Side-chain swaps in a minibinder for a Larsenimonas metallophosphoesterase

The target is a metallophosphoesterase family protein from Larsenimonas.

Target sequence: MAVYVISDTHFGHGNILRHRPEFESIEAHDRTITDRILSVCGKFDSLYILGDVVVYQPGMRYLEEIASQVGFLHIILGNHDNERKGSPALTEYLPLCKSIGAMKHYKNAWLTHAPIHPDELRGNINIHGHVHRSSIDDSRYINVSCEVLAYTPIDMARLVE

Starting binder sequence: GKTLTYEEFILDELKDLLEDYDEIDPDKLTLENAEGLYYDYYGEVTAYVTLDGDERYISARDNGSDVEVEIERLR

A model of the two together, with the target as the first chain:
Amino acid sequence: MAVYVISDTHFGHGNILRHRPEFESIEAHDRTITDRILSVCGKFDSLYILGDVVVYQPGMRYLEEIASQVGFLHIILGNHDNERKGSPALTEYLPLCKSIGAMKHYKNAWLTHAPIHPDELRGNINIHGHVHRSSIDDSRYINVSCEVLAYTPIDMARLVE
Amino acid sequence: GKTLTYEEFILDELKDLLEDYDEIDPDKLTLENAEGLYYDYYGEVTAYVTLDGDERYISARDNGSDVEVEIERLR
């Protein structure tokens, strides 16, 4: 049983293609990311997605597919998730997920959508998304945005103690 | 992508939040004129900004529907 993490899947988000020009369409984007997640995360594994998960409702089908095939799905929401017009409601996530939260302490790490202030680390590292291809010049911050991970979740055991 | 200090990350977040706000041109904000940059994990950015000799306190956050900006002129 492994625990995987990735962030910023942006399922259903047509405008993400401006920042992810390697994909020809939102359908190809969502399909590719789903396939890469399922290529490593199986029915005995857990998956954390750290926010900006499904931006618009048509993308929900991909999260449903992932949830049906992984052991446990956990979502860390940003403070903006579920509030856009056309986004899935939080109640649509509930039947798919083992947990939904604002942040999570996991071993020596904070799991959050955006990087948190250094004074809040309190001796932990921060596994986060939000900054996409950018990085914070501080080894305590680990960016797991889709772009950095080539759209393939990483085993948490490689990141934490 | 960019390699940022945490303060540079906060400044970029503030600029993005101010993109459509008419009273402050985000392109005028720098680490030299924006002090006390703070980004909380709820997504609120605060700073003390000096523009054209005037010091202002800025609080900005995206509430999911709109960007809320509060500006208090300090002098």
């Amino acid at each position: 049983m492994a625990v995987y993490v990735i962030s910023d899947t942006h399922f259903g988000h047509g405008n993400i293609l401006r920042h992810r020009p390697e994909f020809e369409s939102i359908e190809a984007h969502d399909r590719t990311i789903t396939d890469r997640i399922l290529s490593v995360c199986g029915k005995f594994d857990s998956l954390y997605i750290l926010g900006d998960v499904v931006v618009y409702q048509p993308g929900m089908r991909y999260l449903e597919e992932i949830a049906s095939q992984v052991g446990f799905l956990h979502i860390i929401l940003g403070n903006h998730d579920n509030e856009r017009k056309g986004s899935p409601a939080l109640t649509e996530y509930l039947p798919l997920c083992k947990s939904i939260g604002a942040m999570k302490h996991y071993k020596n790490a904070w799991l959050t959508h955006a990087p948190i202030h250094p004074d809040e680390l309190r001796g932990n590292i921060n596994i986060h998304g939000h900054v996409h291809r950018s990085s914070i010049d501080d080894s305590r911050y680990i960016n797991v945005s889709c772009e950095v991970l080539a759209y393939t979740p990483i085993d948490m055991a490689r990141l934490v103690e | 992508g960019k390699t940022l200090t945490y303060e540079e990350f906060i400044l970029d977040e503030l600029k993005d939040l101010l993109e459509d706000y008419d009273e402050i041109d985000p392109d005028k904000l720098t680490l030299e004129n924006a002090e006390g940059l703070y980004y909380d994990y709820y997504g609120e950015v605060t700073a003390y900004v000096t523009l054209d000799g005037d010091e202002r306190y800025i609080s900005a956050r995206d509430n999911g529907s709109d960007v809320e900006v509060e500006i208090e002129r300090l002098r």

All structures and binding effects here are computed, not measured, and may be mistaken.

Q: Is Gly1→Tyr/Leu4→Ser in the binder predicted to leave binding unchanged?

A: Yes, it is about unchanged, so the starting design remains the running best. In the opening loop, Tyr1 rests on target Arg133, which glycine only grazes. Ser4 keeps leucine's backbone hydrogen bond to target Asp137 but loses the one to Ser135. The binder shifts, and gains and losses may cancel.

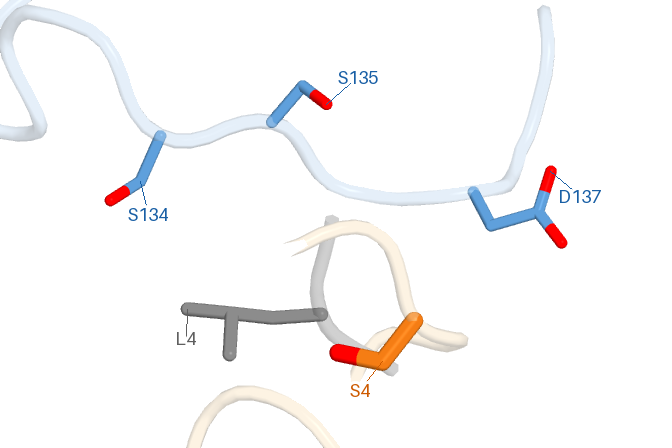
Leu4→Ser near target Ser134, Ser135 and Asp137, with the old side chain gray, the new orange and target residues blue. The close-ups each come from a single predicted structure, whose polar contacts are dashed; some don't hold up in repeat predictions, and the text doesn't count them.

Q: If Phe9→Leu is made, does predicted binding suffer?

A: No, it improves greatly, and this mutant becomes the running best. In the first helix, Phe9 lies against target Pro115, His130 and Val131, whereas Leu9 meets Val131 and Ile136. The binder resettles, and its Tyr39 reaches target Pro115 and His130, although its Tyr6 loses hydrogen bonds. The smaller hydrophobic side chain may let the surfaces fit more closely.

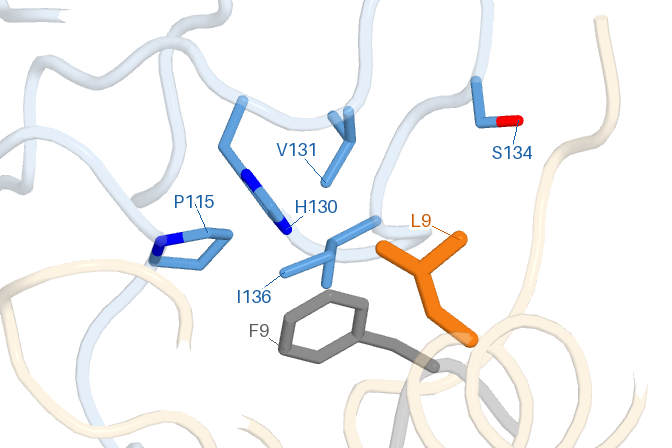
Phe9→Leu among target Pro115, His130, Val131 and Ile136.

Q: What would you expect Glu35→Ser/Ser65→Asp to do to binding?

A: The prediction is stronger binding, and both loop swaps join the running best. Position 35 has no lasting target contact either way. Ser65 only brushes target Tyr56, while Asp65 hydrogen-bonds to Asn15 and Tyr56 and forms a salt bridge with Arg84. A carboxylate suits these partners, though this pair cannot show which swap helps.

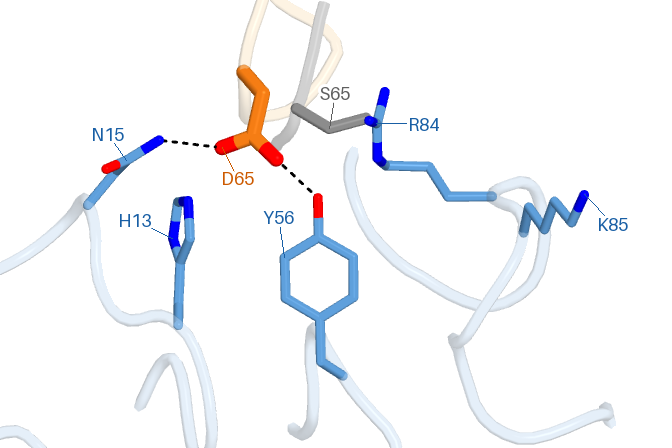
Ser65→Asp near target Asn15, Tyr56 and Arg84.

Q: True or false: Asp65→Pro boosts predicted affinity.

A: False; it falls, and Asp65 stays. Proline only skims target Tyr56 and Arg84, losing the hydrogen bonds and salt bridge. This suggests that aspartate's polar contacts matter, though proline may also constrain the loop.

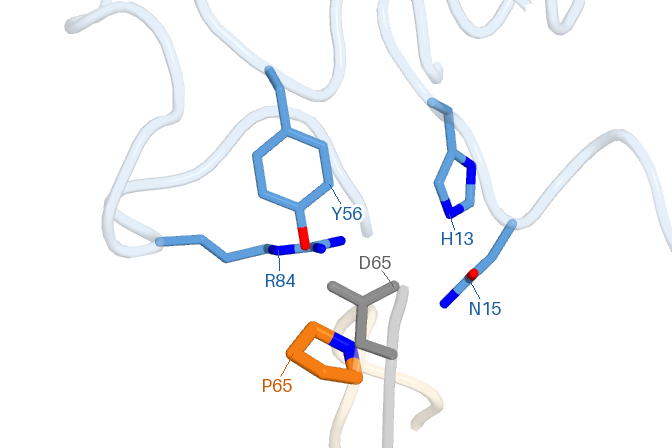
Asp65→Pro near target Asn15, Tyr56 and Arg84.

Q: Does Tyr6→Val/Tyr39→Phe leave modelled binding unchanged?

A: No, it drops sharply, and both tyrosines stay. Tyr6, in the first helix, covers target Pro115 through Pro118, while Tyr39, in the first strand, meets Ala114, Pro115 and His130. The mutant cannot be placed reliably on the target, so its contacts are unknown, and neither swap can be blamed alone.

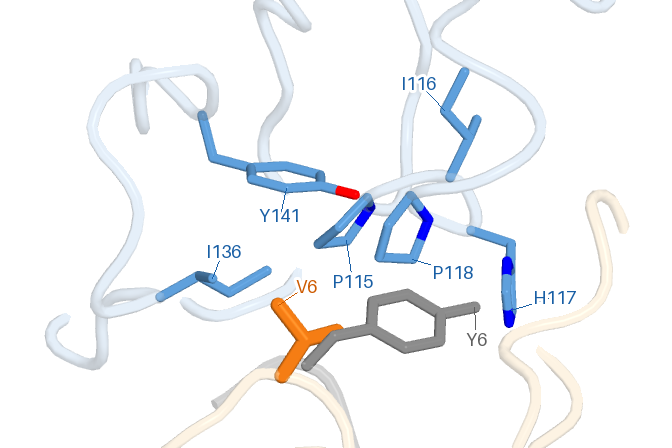
Tyr6→Val, overlaid on the earlier design's pose, near target Pro115 through Pro118.

Q: If Tyr6→Trp is made, does computed binding suffer?

A: Yes, severely, so Tyr6 is kept. Tryptophan still touches target Ile116, His117 and Pro118, adding contact with Tyr141 and a hydrogen bond to the Ile116 backbone, but it leaves Pro115. The larger ring may fit poorly, though the contacts hardly explain so large a loss.

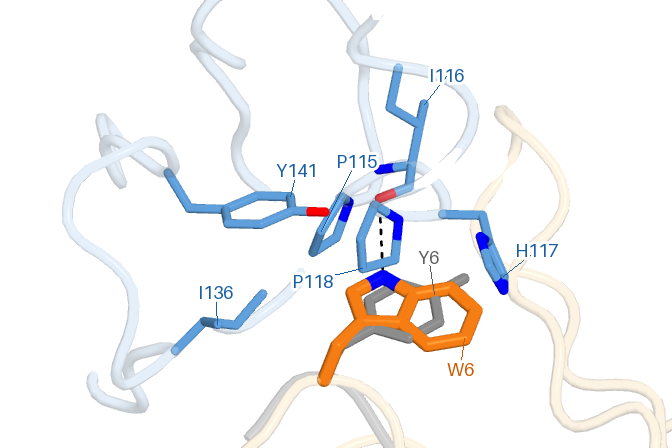
Tyr6→Trp near target Pro115 through Pro118 and Tyr141.

Q: What, if anything, should Gly1→Asn/Asp65→Ser do to predicted binding?

A: It probably weakens it, and neither swap is kept. Asn1 gains contact with target Arg133, but Ser65 gives up the bonds to Asn15, Tyr56 and Arg84. That agrees with the proline mutant in favoring Asp65, although Asn1 could contribute.

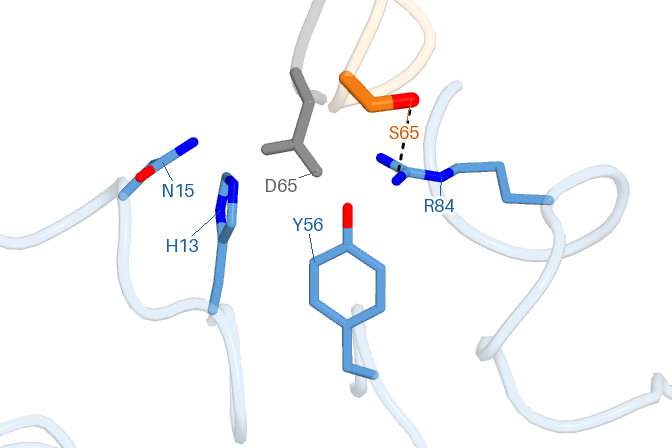
Asp65→Ser near target Asn15, Tyr56 and Arg84.

Q: True or false: Lys2→Leu raises modelled affinity.

A: False; it goes down, and Lys2 remains. Both residues link the opening loop to target Ser135, backbone to backbone, and Leu2 even adds a hydrogen bond there. The contacts do not explain the decline.

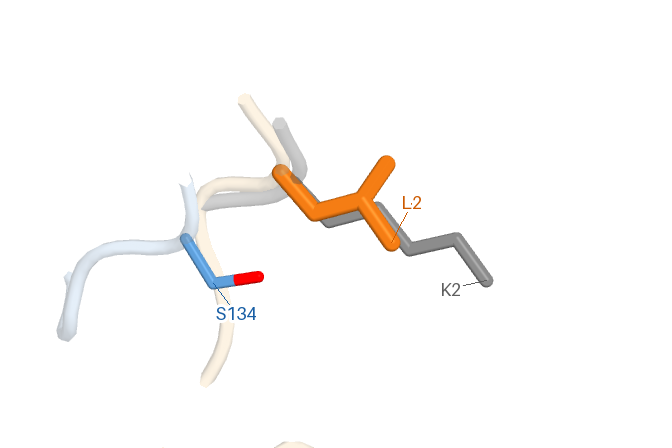
Lys2→Leu beside target Ser134.

Q: Does Glu13→Ser leave predicted binding as it is?

A: No, it weakens, and Glu13 stays. From the first helix, glutamate lies against target His130 and hydrogen-bonds to it. Serine, probably too short, makes no lasting contact. Other contacts rearrange too, including loss of the hydrogen bond from binder Tyr38 to target Glu120.

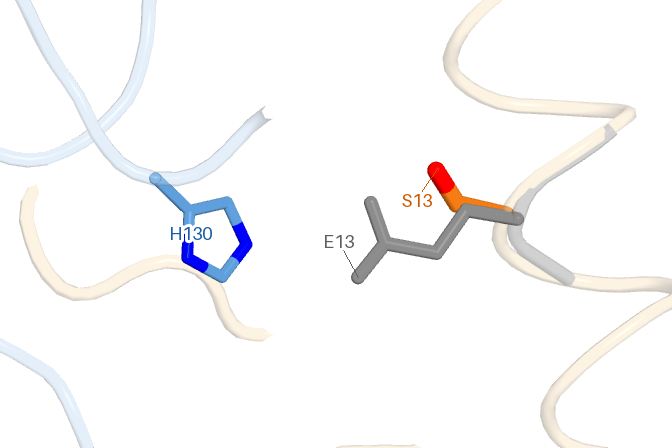
Glu13→Ser beside target His130.

Q: If Tyr39→Leu is made, is binding expected to suffer?

A: Yes, it is, and the running best keeps Tyr39. Leucine reaches the same target residues, Ala114, Pro115 and His130. Elsewhere, binder Tyr41 gains contacts, but Tyr6 leaves target Pro115 and binder Tyr42 leaves target Leu77. The broad ring at position 39 may support the surrounding fit better.

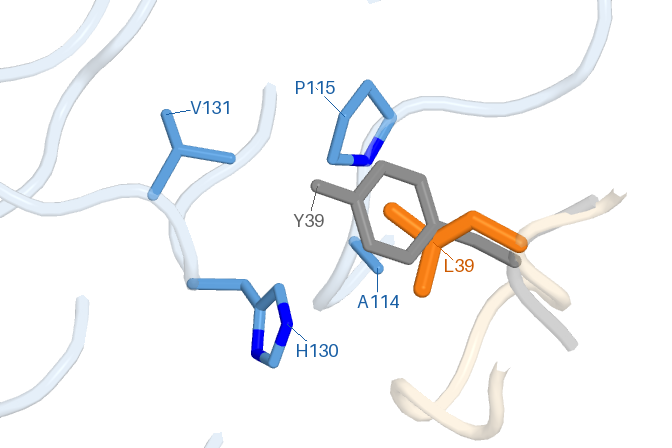
Tyr39→Leu near target Ala114, Pro115 and His130.

Q: What would you expect of binding after Leu4→Tyr/Tyr6→Gln?

A: It is predicted to be much weaker, so both swaps are dropped. Tyr4 preserves the backbone bonds to target Ser135 and Asp137 and adds contact with Ser134. Gln6 leaves the target's Pro115 to Pro118 stretch, touching Ile136 and hydrogen-bonding to Tyr141 instead. Losing the ring's packing is a plausible cause, but the swaps are not separated.

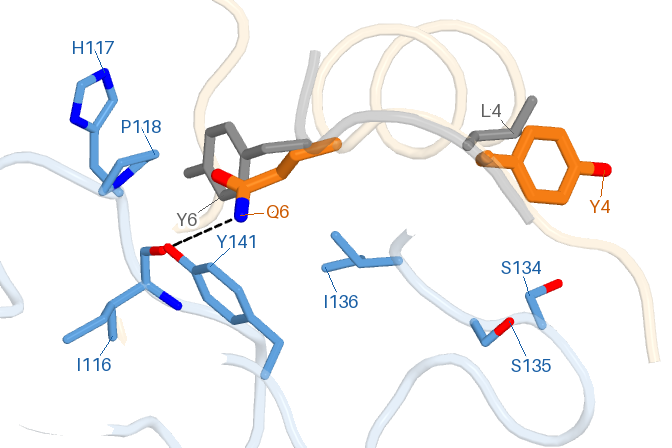
Leu4→Tyr/Tyr6→Gln near target His117, Ser134, Ile136 and Tyr141.

Q: True or false: Glu13→Tyr boosts computed affinity.

A: False; it falls steeply, and the running best stands. Tyrosine still touches target His130 but lacks glutamate's hydrogen bond. Binder Leu9 also loses target Ile136, and binder Tyr38 its bond to target Glu120. The bulky ring may disturb its surroundings, which could explain a heavier cost than serine's.

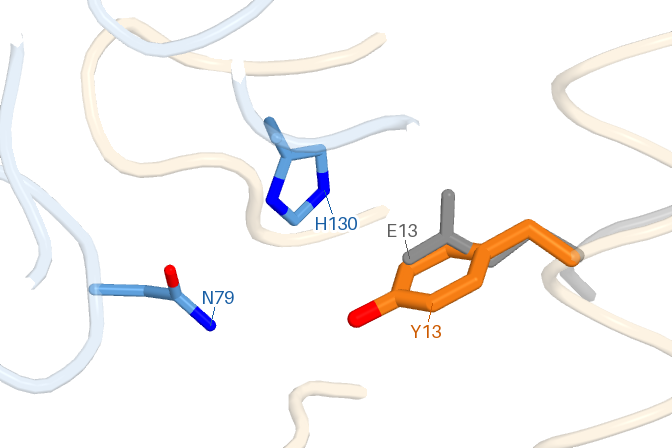
Glu13→Tyr near target Asn79 and His130.

Q: Is modelled binding unchanged by Glu13→Gln/Gly64→Leu?

A: No, it goes down, and neither swap carries forward. Gln13 loses target His130 and only grazes Val131. In its loop, Leu64 trades glycine's backbone hydrogen bonds with target His13 and His80 for packing against His13, Val55, His80 and Arg84. Either loss of hydrogen bonding could be responsible.

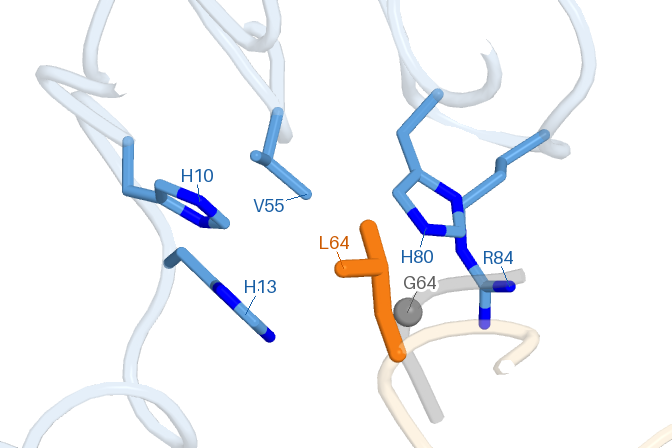
Gly64→Leu among target His13, Val55, His80 and Arg84.

Q: If Asp62→Glu is made, does predicted binding suffer?

A: No, it improves, making this mutant the running best. In the third strand, Asp62 has backbone hydrogen bonds with target Asn79 and His80. Glu62, longer but equally charged, keeps only the Asn79 bond, while binder Asp65 gains a backbone bond to target Tyr56. The neighboring loop may sit better, but the contacts give no clear reason.

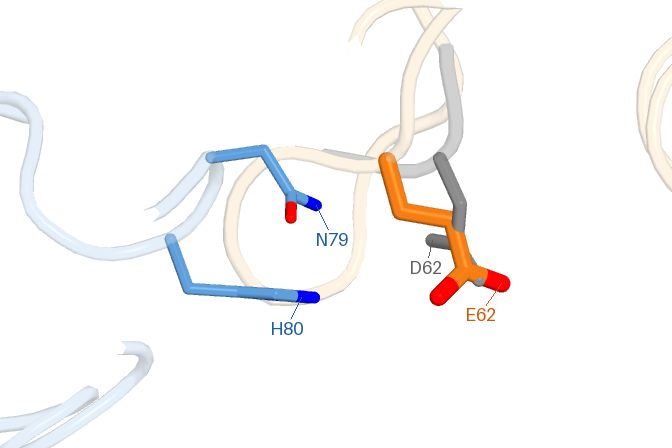
Asp62→Glu near target Asn79 and His80.

Q: What would you expect Tyr6→Asp/Tyr38→Thr to do to binding?

A: The prediction is far weaker binding, and both swaps are discarded. They remove Tyr6's ring from target Pro115 through Pro118, along with the first strand's Tyr38, which rests on target His117 and Glu120 and hydrogen-bonds to the latter. No dependable bound arrangement emerges. Small polar residues may not cover this surface, but each swap's share is unknown.

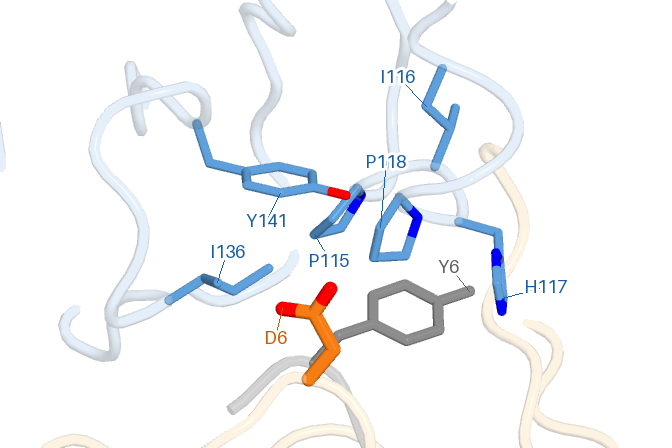
Tyr6→Asp, overlaid on the earlier design's pose, near target Pro115 through Pro118.

Q: True or false: Thr3→Ala/Gly64→Ala increases predicted affinity.

A: False; it drops greatly, and the running best is retained. In the opening loop, Ala3 still touches target Asp137 but loses threonine's hydrogen bond to Ser135. Ala64 exchanges a backbone bond with target His80 for bonds with His13 and Glu83, and meets His13 and Tyr56. Binder Asn63 and Asp65 lose hydrogen bonds to target Arg84 and Tyr56, respectively. Either the missing hydroxyl or a rearranged loop could be the cause.

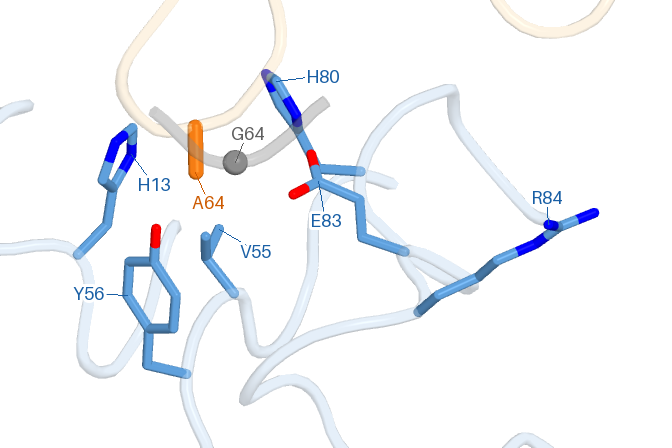
Gly64→Ala near target His13, Tyr56, His80 and Glu83.

The overall best carries Phe9→Leu/Glu35→Ser/Asp62→Glu/Ser65→Asp and is predicted to bind far better than the starting design.

Final binder sequence: GKTLTYEELILDELKDLLEDYDEIDPDKLTLENASGLYYDYYGEVTAYVTLDGDERYISARENGDDVEVEIERLR

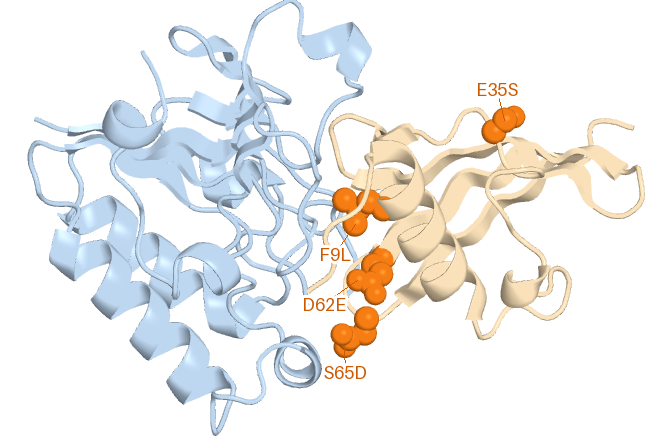
The final complex, with the target pale blue, the binder pale orange and side chains that differ from the start as orange spheres.

The predictions favor a binder with closely fitted hydrophobic and aromatic side chains: tyrosine at 6 on target Pro115 through Pro118, leucine at 9 against target Val131 and Ile136, and tyrosine at 39 over target Ala114, Pro115 and His130. They also favor well-placed acids: glutamate at 13 for target His130, glutamate at 62 near target Asn79, and aspartate at 65, which in the final complex hydrogen-bonds to target His13, Asn15 and Tyr56.

The favored design pairs its opening backbone with target Ser135 and Asp137 and keeps lysine at 2. Binder Thr3, Tyr38 and Gly64 also seem worth keeping, though they change only in paired swaps. The predictions argue against tryptophan at 6, phenylalanine at 9, leucine at 39, and swaps that remove the hydrogen bonds at 13 or 65.